Antibody substitutions against a Tistrella PqqD family protein

A phenylalanine in a loop between two helices marks this site on the target, a PqqD family protein from Tistrella. Around it lie small nonpolar side chains and charges of both signs. The binder is an antibody Fv. All structures and binding effects here come from computation, not from measurement.

Target: MTSQTPLTSPATIDPDRVYTRAPGVMATPLNGDVVLMNPETGDILGLNRSAAAVWDGLETPKSGRDLAARLRARFAVDEATSLAAVEKVLGDLVAAGLVVT

Starting design: VH: QVQLVQSGAEVKKPGASVKVSCKASGYTFTEYGINWMRQAPGQGLEWMGWIHDFFDLVTYADKFQGRVTFTLDTSISTAYMELSRLRSDDTAVYYCARDIGVYEKGIPGLPIWGQGTLVTVSS VL: DVVMTQSPLSLPVTLGQPASISCRSSQSLLSSDGKNYLHWYLQKPGQSPQLLIYLASNRASGVPDRFSGSGSGTDFTLKISRVEAEDVGVYYCMQSRRFPYTFGQGTKLEIK

The two are predicted to dock like this:
């Protein structure tokens, strides 16, 4: 999840589509971050604090719009920023097989 | 106290690149986003995009996609904007501006701006 | 892109008189969180823009109370109750609800 180089523009997602954690994902909290493991592949993905907040919101199924609102409740960000951050994290989680829709 | 100080004016020829620096002081650099704007002489403000270390995210306005790169050097609290394949209509003052910090209750919008960097592109 | 339209583009005002600047957006700036993502800036001659008003109606730190913002959705107004000489410059509205962030064209306020 985290990178030293800037990422390109976030991919557009349907903000009302509902996302759910994949079954069996193992999560280890680490000082505000979280480390996830895909049980199917064994791959590990680290989430920084903002991405971990998105993952935390998926304890129950949620839309991207709802997850963005949760970010705005926790952090001093605007709507555009929160949506972009959620879209990036959901895209990464879906690509890694950690979240399904 | 809280400041964004930009690099000095530049004169470039068409086809060249320019890299403008924006050095931050007086706050925790990694907790705030940096936006880049420009303003052609006598014209209005145009947003070029932003970069945010906390969200590990960068966004470029479509007009600049493929020509602009934003980077950060957190060890010296400095943001960079590099614009390539310069044209005469890239002549403008370029500004960096800071968002509020992610942990502060606060102000969306751009409360803190650098002093601006004039980039002149002429043949 | 959200288009921001300001009026007037030129605003000559007598010292001590009120001034009013309009900003209209092509899409609603009112989010589901009940906030309008519209901000006002002043660029004084030779200076960087300064934030005046955020979220349509909140004065930024250090901004005199003669500045006020109002409006919701697509129509917003900046008012100056009594114009002073230091208020000269170009006023911009900006929206931050959707990327790309977009500015109005600017309103040049001058003392006549």
């Amino acid at each position: 999840m985290t990178s030293q180089t800037p990422l390109t523009s976030p991919a557009t997602i349907d903000p009302d589509r509902v996302y759910t954690r994949a079954p069996g994902v193992m999560a280890t909290p680490l000082n505000g971050d979280v480390v996830l493991m895909n049980p199917e592949t064994g791959d590990i993905l680290g989430l920084n604090r903002s991405a971990a907040a998105v993952w935390d919101g998926l304890e129950t199924p949620k839309s991207g719009r709802d997850l963005a609102a949760r970010l705005r409740a926790r952090f001093a960000v605007d709507e555009a920023t929160s949506l972009a951050a959620v879209e990036k994290v959901l895209g990464d989680l879906v690509a890694a097989g950690l979240v399904v829709t | 106290q809280v400041q964004l100080v930009q690099s000095g004016a530049e004169v470039k020829k068409p086809g060249a690149s320019v890299k403008v620096s924006c050095k931050a002081s007086g706050y925790t650099f990694t907790e705030y986003g940096i936006n880049w704007m420009r303003q052609a002489p006598g014209q209005g403000l145009e947003w070029m995009g932003w970069i945010h270390d906390f969200f590990d995210l960068v966004t470029y306005a479509d007009k600049f996609q493929g020509r602009v790169t934003f980077t950060l050097d957190t060890s010296i609290s400095t943001a960079y904007m590099e614009l390539s394949r310069l044209r005469s209509d890239d002549t403008a003052v370029y500004y960096c501006a800071r968002d509020i910090g992610v942990y502060e209750k606060g102000i969306p919008g751009l409360p803190i701006w650098g002093q601006g960097t004039l980039v002149t592109v002429s043949s | 892109d959200v288009v921001m339209t300001q009026s007037p583009l030129s605003l000559p005002v007598t010292l001590g008189q009120p001034a009013s600047i309009s900003c209209r957006s092509s899409q609603s700036l009112l989010s589901s969180d009940g906030k309008n993502y519209l901000h006002w800036y002043l660029q004084k001659p030779g200076q960087s823009p300064q934030l005046l008003i955020y979220l349509a109606s909140n004065r930024a730190s250090g901004v005199p109370d003669r500045f006020s913002g109002s409006g919701s959705g697509t129509d917003f107004t900046l008012k100056i109750s009594r114009v002073e000489a230091e208020d000269v410059g170009v006023y911009y509205c900006m929206q931050s609800r959707r990327f790309p962030y977009t500015f109005g064209q600017g309103t040049k306020l001058e003392i006549k």

Numbering is sequential along each chain. Binder residues are marked heavy or light, and the rest are the target's. Each round makes one substitution in the running best, initially the starting design.

1. What does light D33Q do in CDR-L1? Prediction: It underperforms in silico. Light Asp33 forms a salt bridge with the target's Arg72, whereas the glutamine variant cannot be placed reliably. Glutamine is polar but neutral, so the missing charge is a plausible cause.

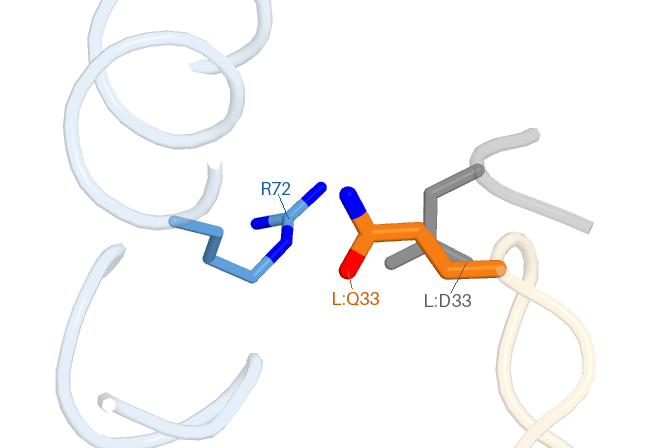
Light D33Q beside Arg72, with the old side chain gray, the new one orange and the target blue. Only one of the repeated predictions is pictured each time, with dashes for its possible hydrogen bonds; the text follows the consensus of the predictions, so the two can differ.

2. How does heavy V58I fare in CDR-H2? Prediction: It is computed to be neutral and is not kept. Valine rests against the target's Leu7 and Thr8, while isoleucine makes no lasting contact, suggesting that this packing contributes little.

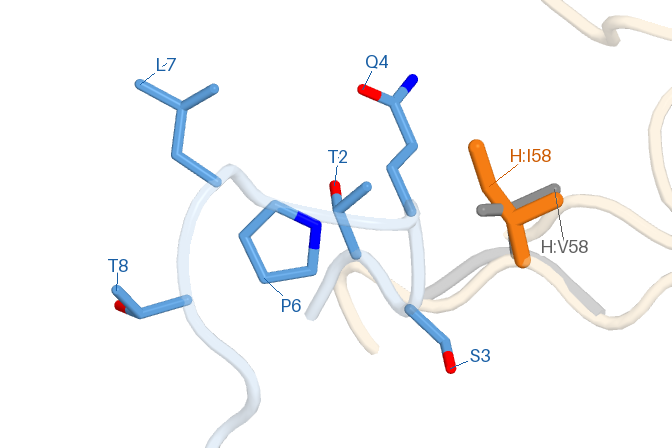
Heavy V58I with the target's N-terminal stretch, including Leu7 and Thr8.

3. What follows from heavy E104H in CDR-H3? Prediction: The variant is less likely to bind, by the model. Glutamate only grazes Ala76, and with histidine the binding geometry is uncertain. So faint a contact explains little, though losing a negative charge may matter.

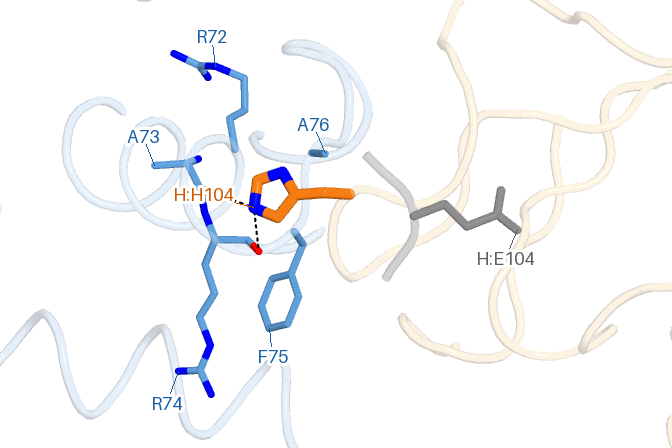
Heavy E104H with target residues Arg72 through Ala76.

4. Does light D33I help or hurt? Prediction: It is computed to be unfavorable. Nonpolar isoleucine cannot reproduce the salt bridge to Arg72, and no dependable arrangement of the complex emerges.

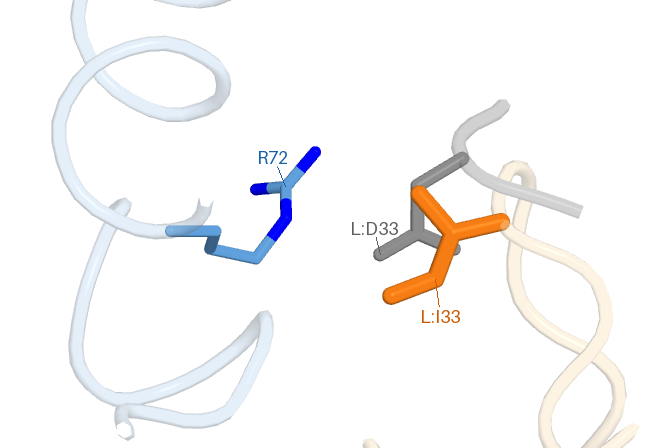
Light D33I with the target's Arg72.

5. What does heavy E104D do in CDR-H3? Prediction: It outperforms the running best in silico and is carried forward. Both acids merely brush Ala76, so the contacts do not explain the gain. Together with round 3, it suggests a preference for negative charge on a short side chain.

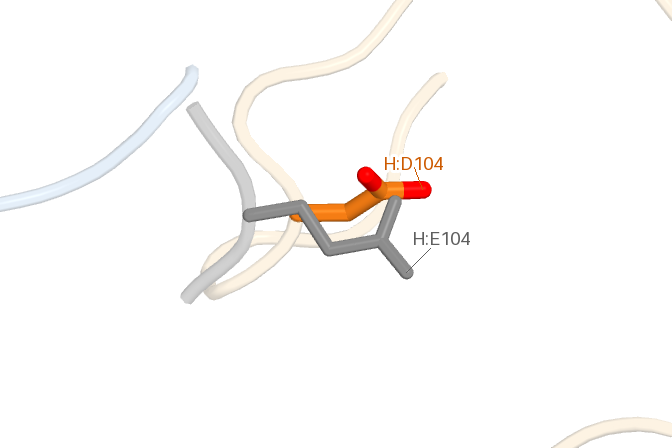
Heavy E104D, with no target residue near enough to draw.

6. How does heavy I100R, also in CDR-H3, compare? Prediction: Binding is about as likely, by the model, and isoleucine stays. Its packing against Ala76 gives way to a hydrogen bond from arginine to that residue's backbone, perhaps an even trade.

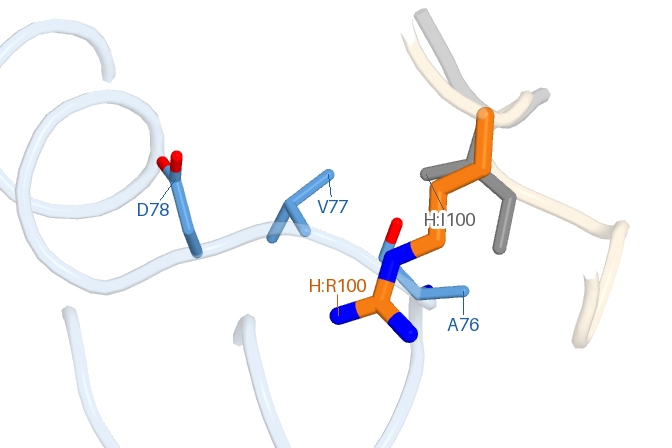
Heavy I100R with the target's Ala76, Val77 and Asp78.

7. What is the effect of light D33A? Prediction: It underperforms by a wide margin in silico. In this running best, light Asp33 only skims Arg72, yet the alanine variant has no well-defined placement. Charge attraction acts beyond direct contact, which may be why the aspartate still matters.

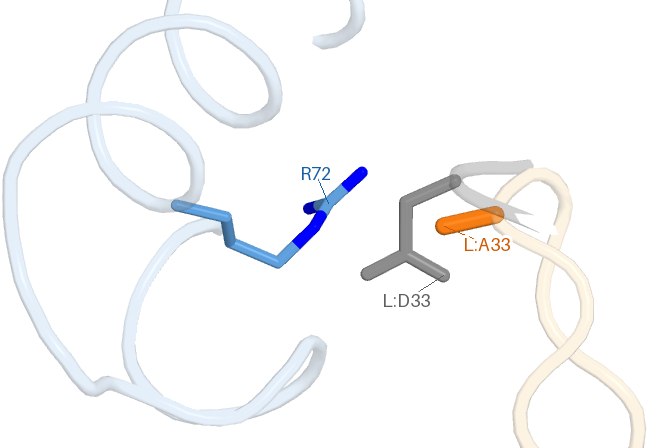
Light D33A with the target's Arg72.

8. How does light S31K fare in CDR-L1? Prediction: It is computed to be strongly unfavorable. Serine hydrogen-bonds to Glu79, and with lysine the model cannot settle on a complex. Although lysine could attract glutamate, it may be too long for this spot.

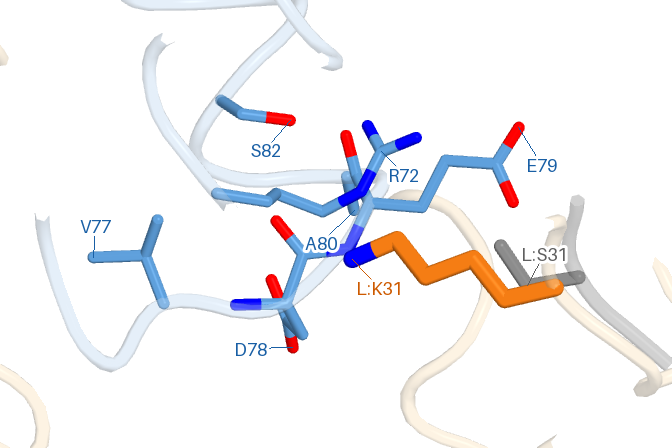
Light S31K overlaid on the earlier design's pose, with target residues including Arg72, Asp78 and Glu79.

9. What about light Y37H in the same loop? Prediction: It comes out level in silico, so tyrosine remains. Tyrosine lies against Asp78, while the smaller histidine holds no consistent contact, and light Arg97 also stops packing against Glu79. Neither packing contact appears decisive.

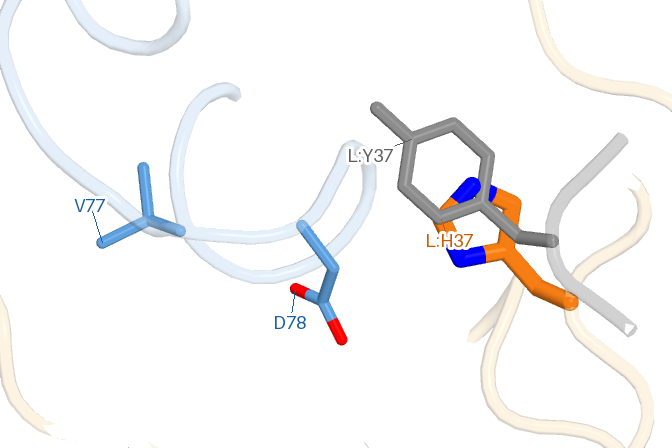
Light Y37H with the target's Val77 and Asp78.

10. What does heavy L57V do in CDR-H2? Prediction: The variant is more likely to bind, by the model, and becomes the running best. Leucine touches Ala84 and Lys88 on a target helix, whereas valine touches only Lys88. Heavy Trp50 now reaches Ala84 and heavy Asp56 gains a backbone hydrogen bond with Lys88, though heavy Ile100 leaves Ala76. The shorter side chain may let the loop sit more snugly against the helix.

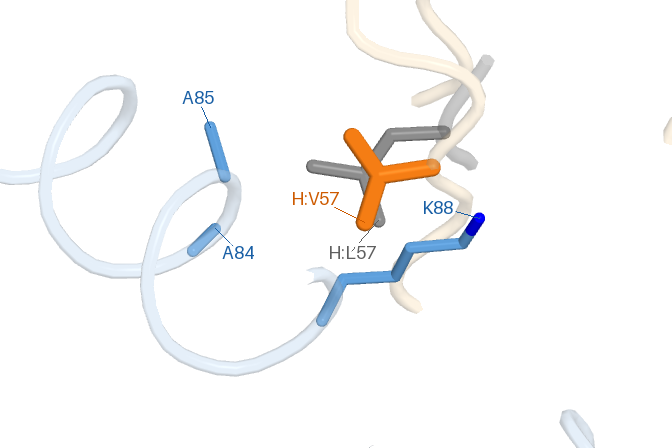
Heavy L57V with the target's Ala84, Ala85 and Lys88.

11. What follows from heavy W50T in CDR-H2? Prediction: It is computed to be favorable and is kept. Tryptophan leans on Thr81 and Ala84, while threonine has no stable contact, and the binder shifts. Heavy Phe55 trades Thr81 for Phe75, heavy Val57 moves from Lys88 to Ala84 and Ala85, and heavy Asp56 loses its backbone bond with Lys88. Removing the bulky ring probably lets its neighbors find a better nonpolar fit.

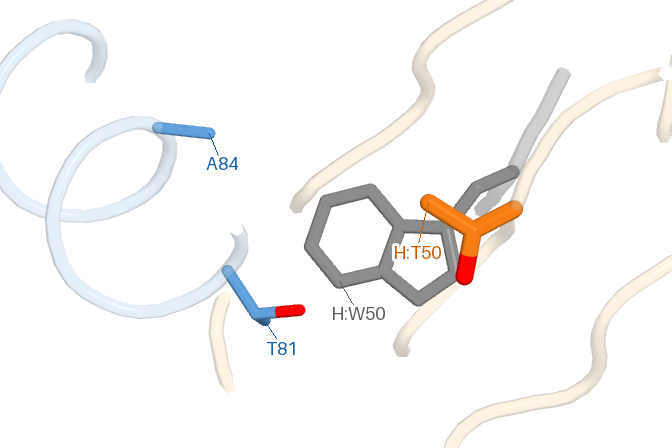
Heavy W50T with the target's Thr81 and Ala84.

12. How does light S31K fare in this shifted complex? Prediction: It greatly underperforms in silico. Serine still hydrogen-bonds to Glu79, and lysine again leaves the binding mode unresolved. The preference for a small polar group seems to survive the shift.

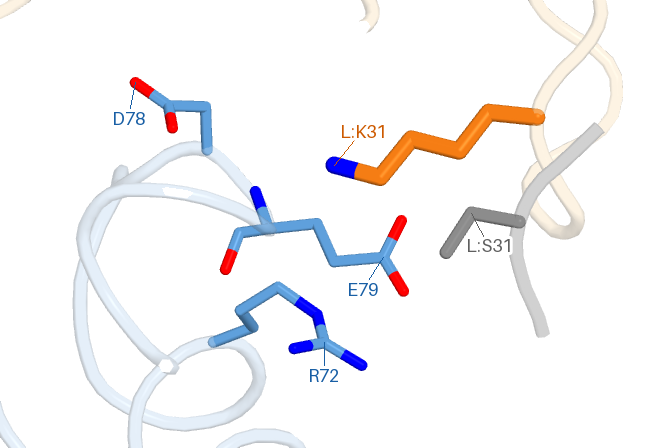
Light S31K with the target's Arg72, Asp78 and Glu79.

13. What is the effect of light D33Y? Prediction: Binding is far less likely, by the model. Where aspartate hardly meets Arg72, tyrosine presses against both Ala69 and Arg72, but the hydrogen bond from light Ser31 to Glu79 disappears. Added packing apparently cannot repay the loss of that bond and the charge.

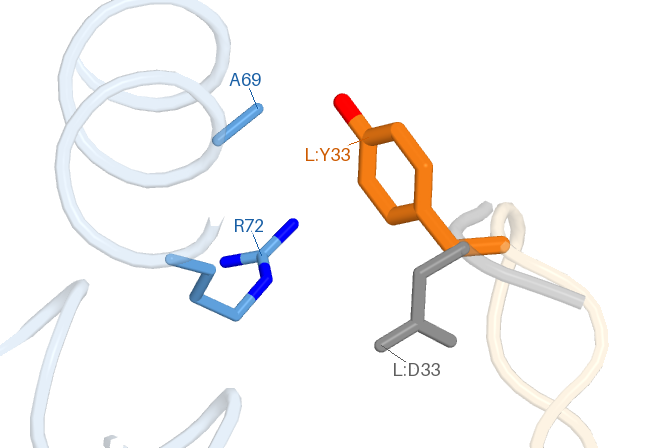
Light D33Y with the target's Ala69 and Arg72.

14. How does heavy V102I compare in CDR-H3? Prediction: It is computed to make little difference, and valine stays. Both residues contact Phe75 and share a backbone-to-backbone hydrogen bond with Ala76, so the extra carbon seems tolerated without adding anything.

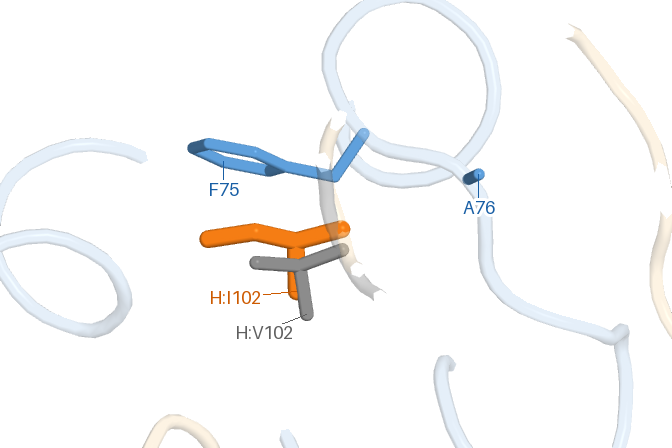
Heavy V102I with the target's Phe75 and Ala76.

15. Does heavy F54H in CDR-H2 help or hurt? Prediction: It underperforms in silico. Phenylalanine covers Arg49, Ser50 and Phe75, with a backbone hydrogen bond to Ser50. Histidine touches and hydrogen-bonds to Ser50 and makes a backbone bond with Asn48. Heavy Phe55 slips from Phe75 to Thr81, while heavy Tyr103 gains packing on Arg49 and heavy Pro108 on Asp78. The lost aromatic contact with Phe75 likely outweighs these additions.

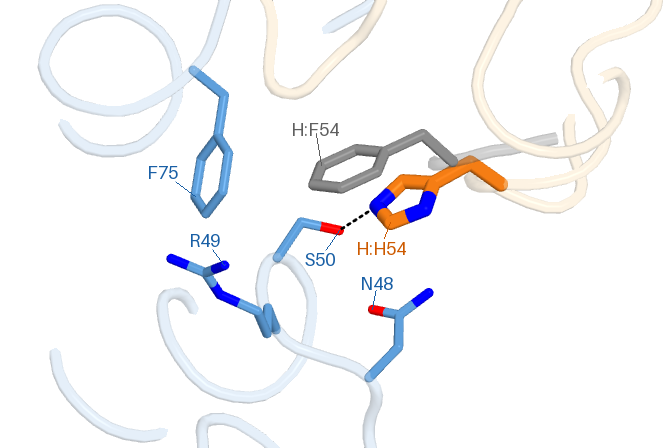
Heavy F54H with the target's Asn48, Arg49, Ser50 and Phe75.

16. What about heavy D56Y in the same loop? Prediction: It roughly matches the running best in silico and is not adopted. Aspartate's salt bridge to Lys88 is replaced by packing and a hydrogen bond with Asn48, to which heavy Phe54 also gains a backbone bond. The two arrangements appear comparable in value.

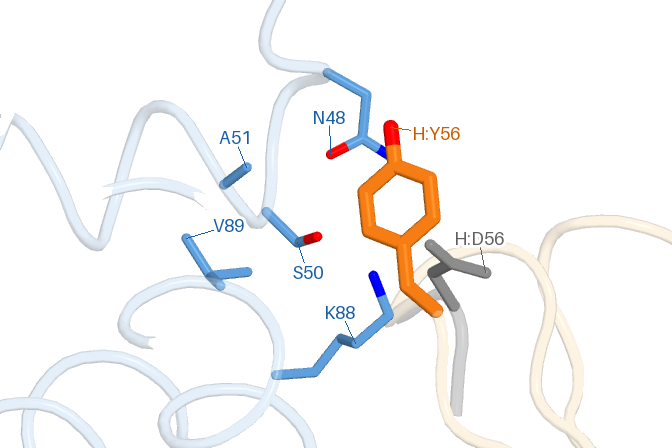
Heavy D56Y with target residues including Asn48 and Lys88.

17. What does heavy F55L do in CDR-H2? Prediction: It is computed to be highly unfavorable. Phenylalanine nestles among Ser50, Leu71, Phe75, Val77 and Ala85, while leucine reaches only Val77. A new hydrogen bond from light Tyr37 to Arg72 and packing of light Ser96 against Asp78 do not compensate. Leucine is hydrophobic too, so the ring's size and shape probably matter.

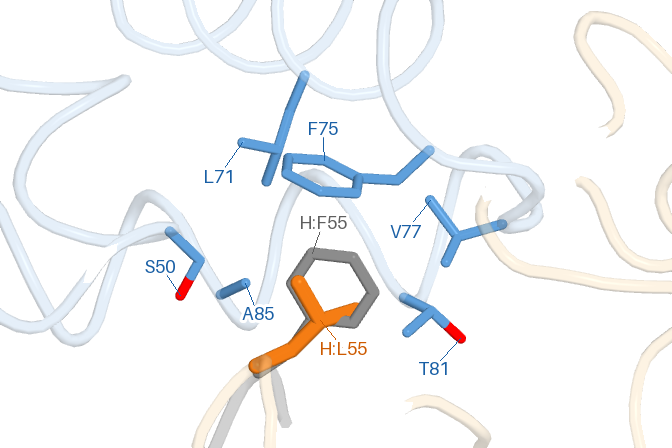
Heavy F55L with target residues including Leu71, Phe75, Val77 and Ala85.

18. How does light R98V fare in CDR-L3? Prediction: The variant is about equally likely to bind, by the model, and arginine stays. Either side chain scarcely reaches Ala80, consistent with a peripheral position.

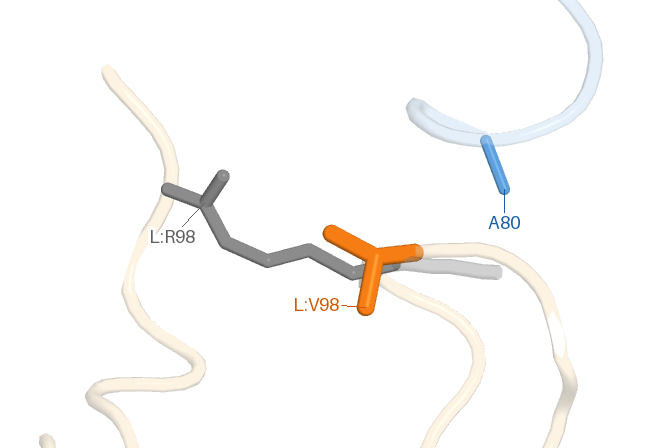
Light R98V with the target's Ala80.

The best design overall carries heavy W50T+L57V+E104D. It far outperforms the starting design in silico, and its interface is predicted with confidence.

Final design: VH: QVQLVQSGAEVKKPGASVKVSCKASGYTFTEYGINWMRQAPGQGLEWMGTIHDFFDVVTYADKFQGRVTFTLDTSISTAYMELSRLRSDDTAVYYCARDIGVYDKGIPGLPIWGQGTLVTVSS VL: DVVMTQSPLSLPVTLGQPASISCRSSQSLLSSDGKNYLHWYLQKPGQSPQLLIYLASNRASGVPDRFSGSGSGTDFTLKISRVEAEDVGVYYCMQSRRFPYTFGQGTKLEIK

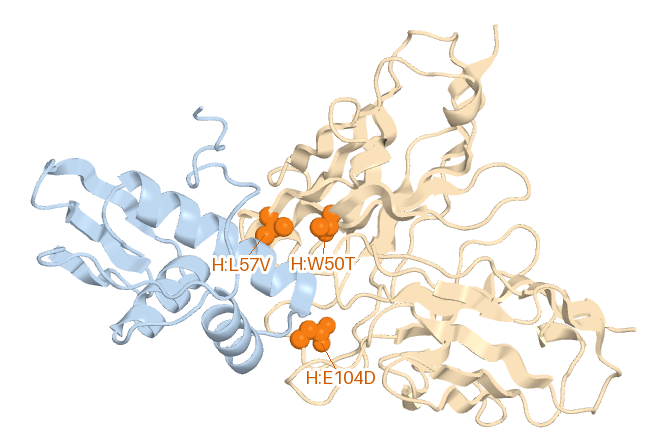
The final complex, with the target pale blue, the binder pale orange and the side chains of heavy W50T+L57V+E104D as orange spheres.

Against this target, the predictions favor aromatic rings at heavy Phe54 and Phe55 to cover the largely nonpolar patch around Phe75. Heavy Val102 and Tyr103 also meet Phe75, and heavy position 102 bonds to the Ala76 backbone as either valine or isoleucine. Smaller side chains are favored around this core: threonine at heavy 50, valine at heavy 57 and aspartate at heavy 104.

On the charged side of the site, the predictions favor acidic light Asp33 near Arg72 and small, polar light Ser31 bonded to Glu79. Light Arg97 pairs with Glu79, light Tyr101 bonds to Asp78 and Thr81, and light Phe99 lies against Ala80 and Thr81, though no round tests those binder residues. The changes to avoid, by the model, are removing the acid at light 33, lysine at light 31, histidine at heavy 54 or 104, and leucine in place of the ring at heavy 55.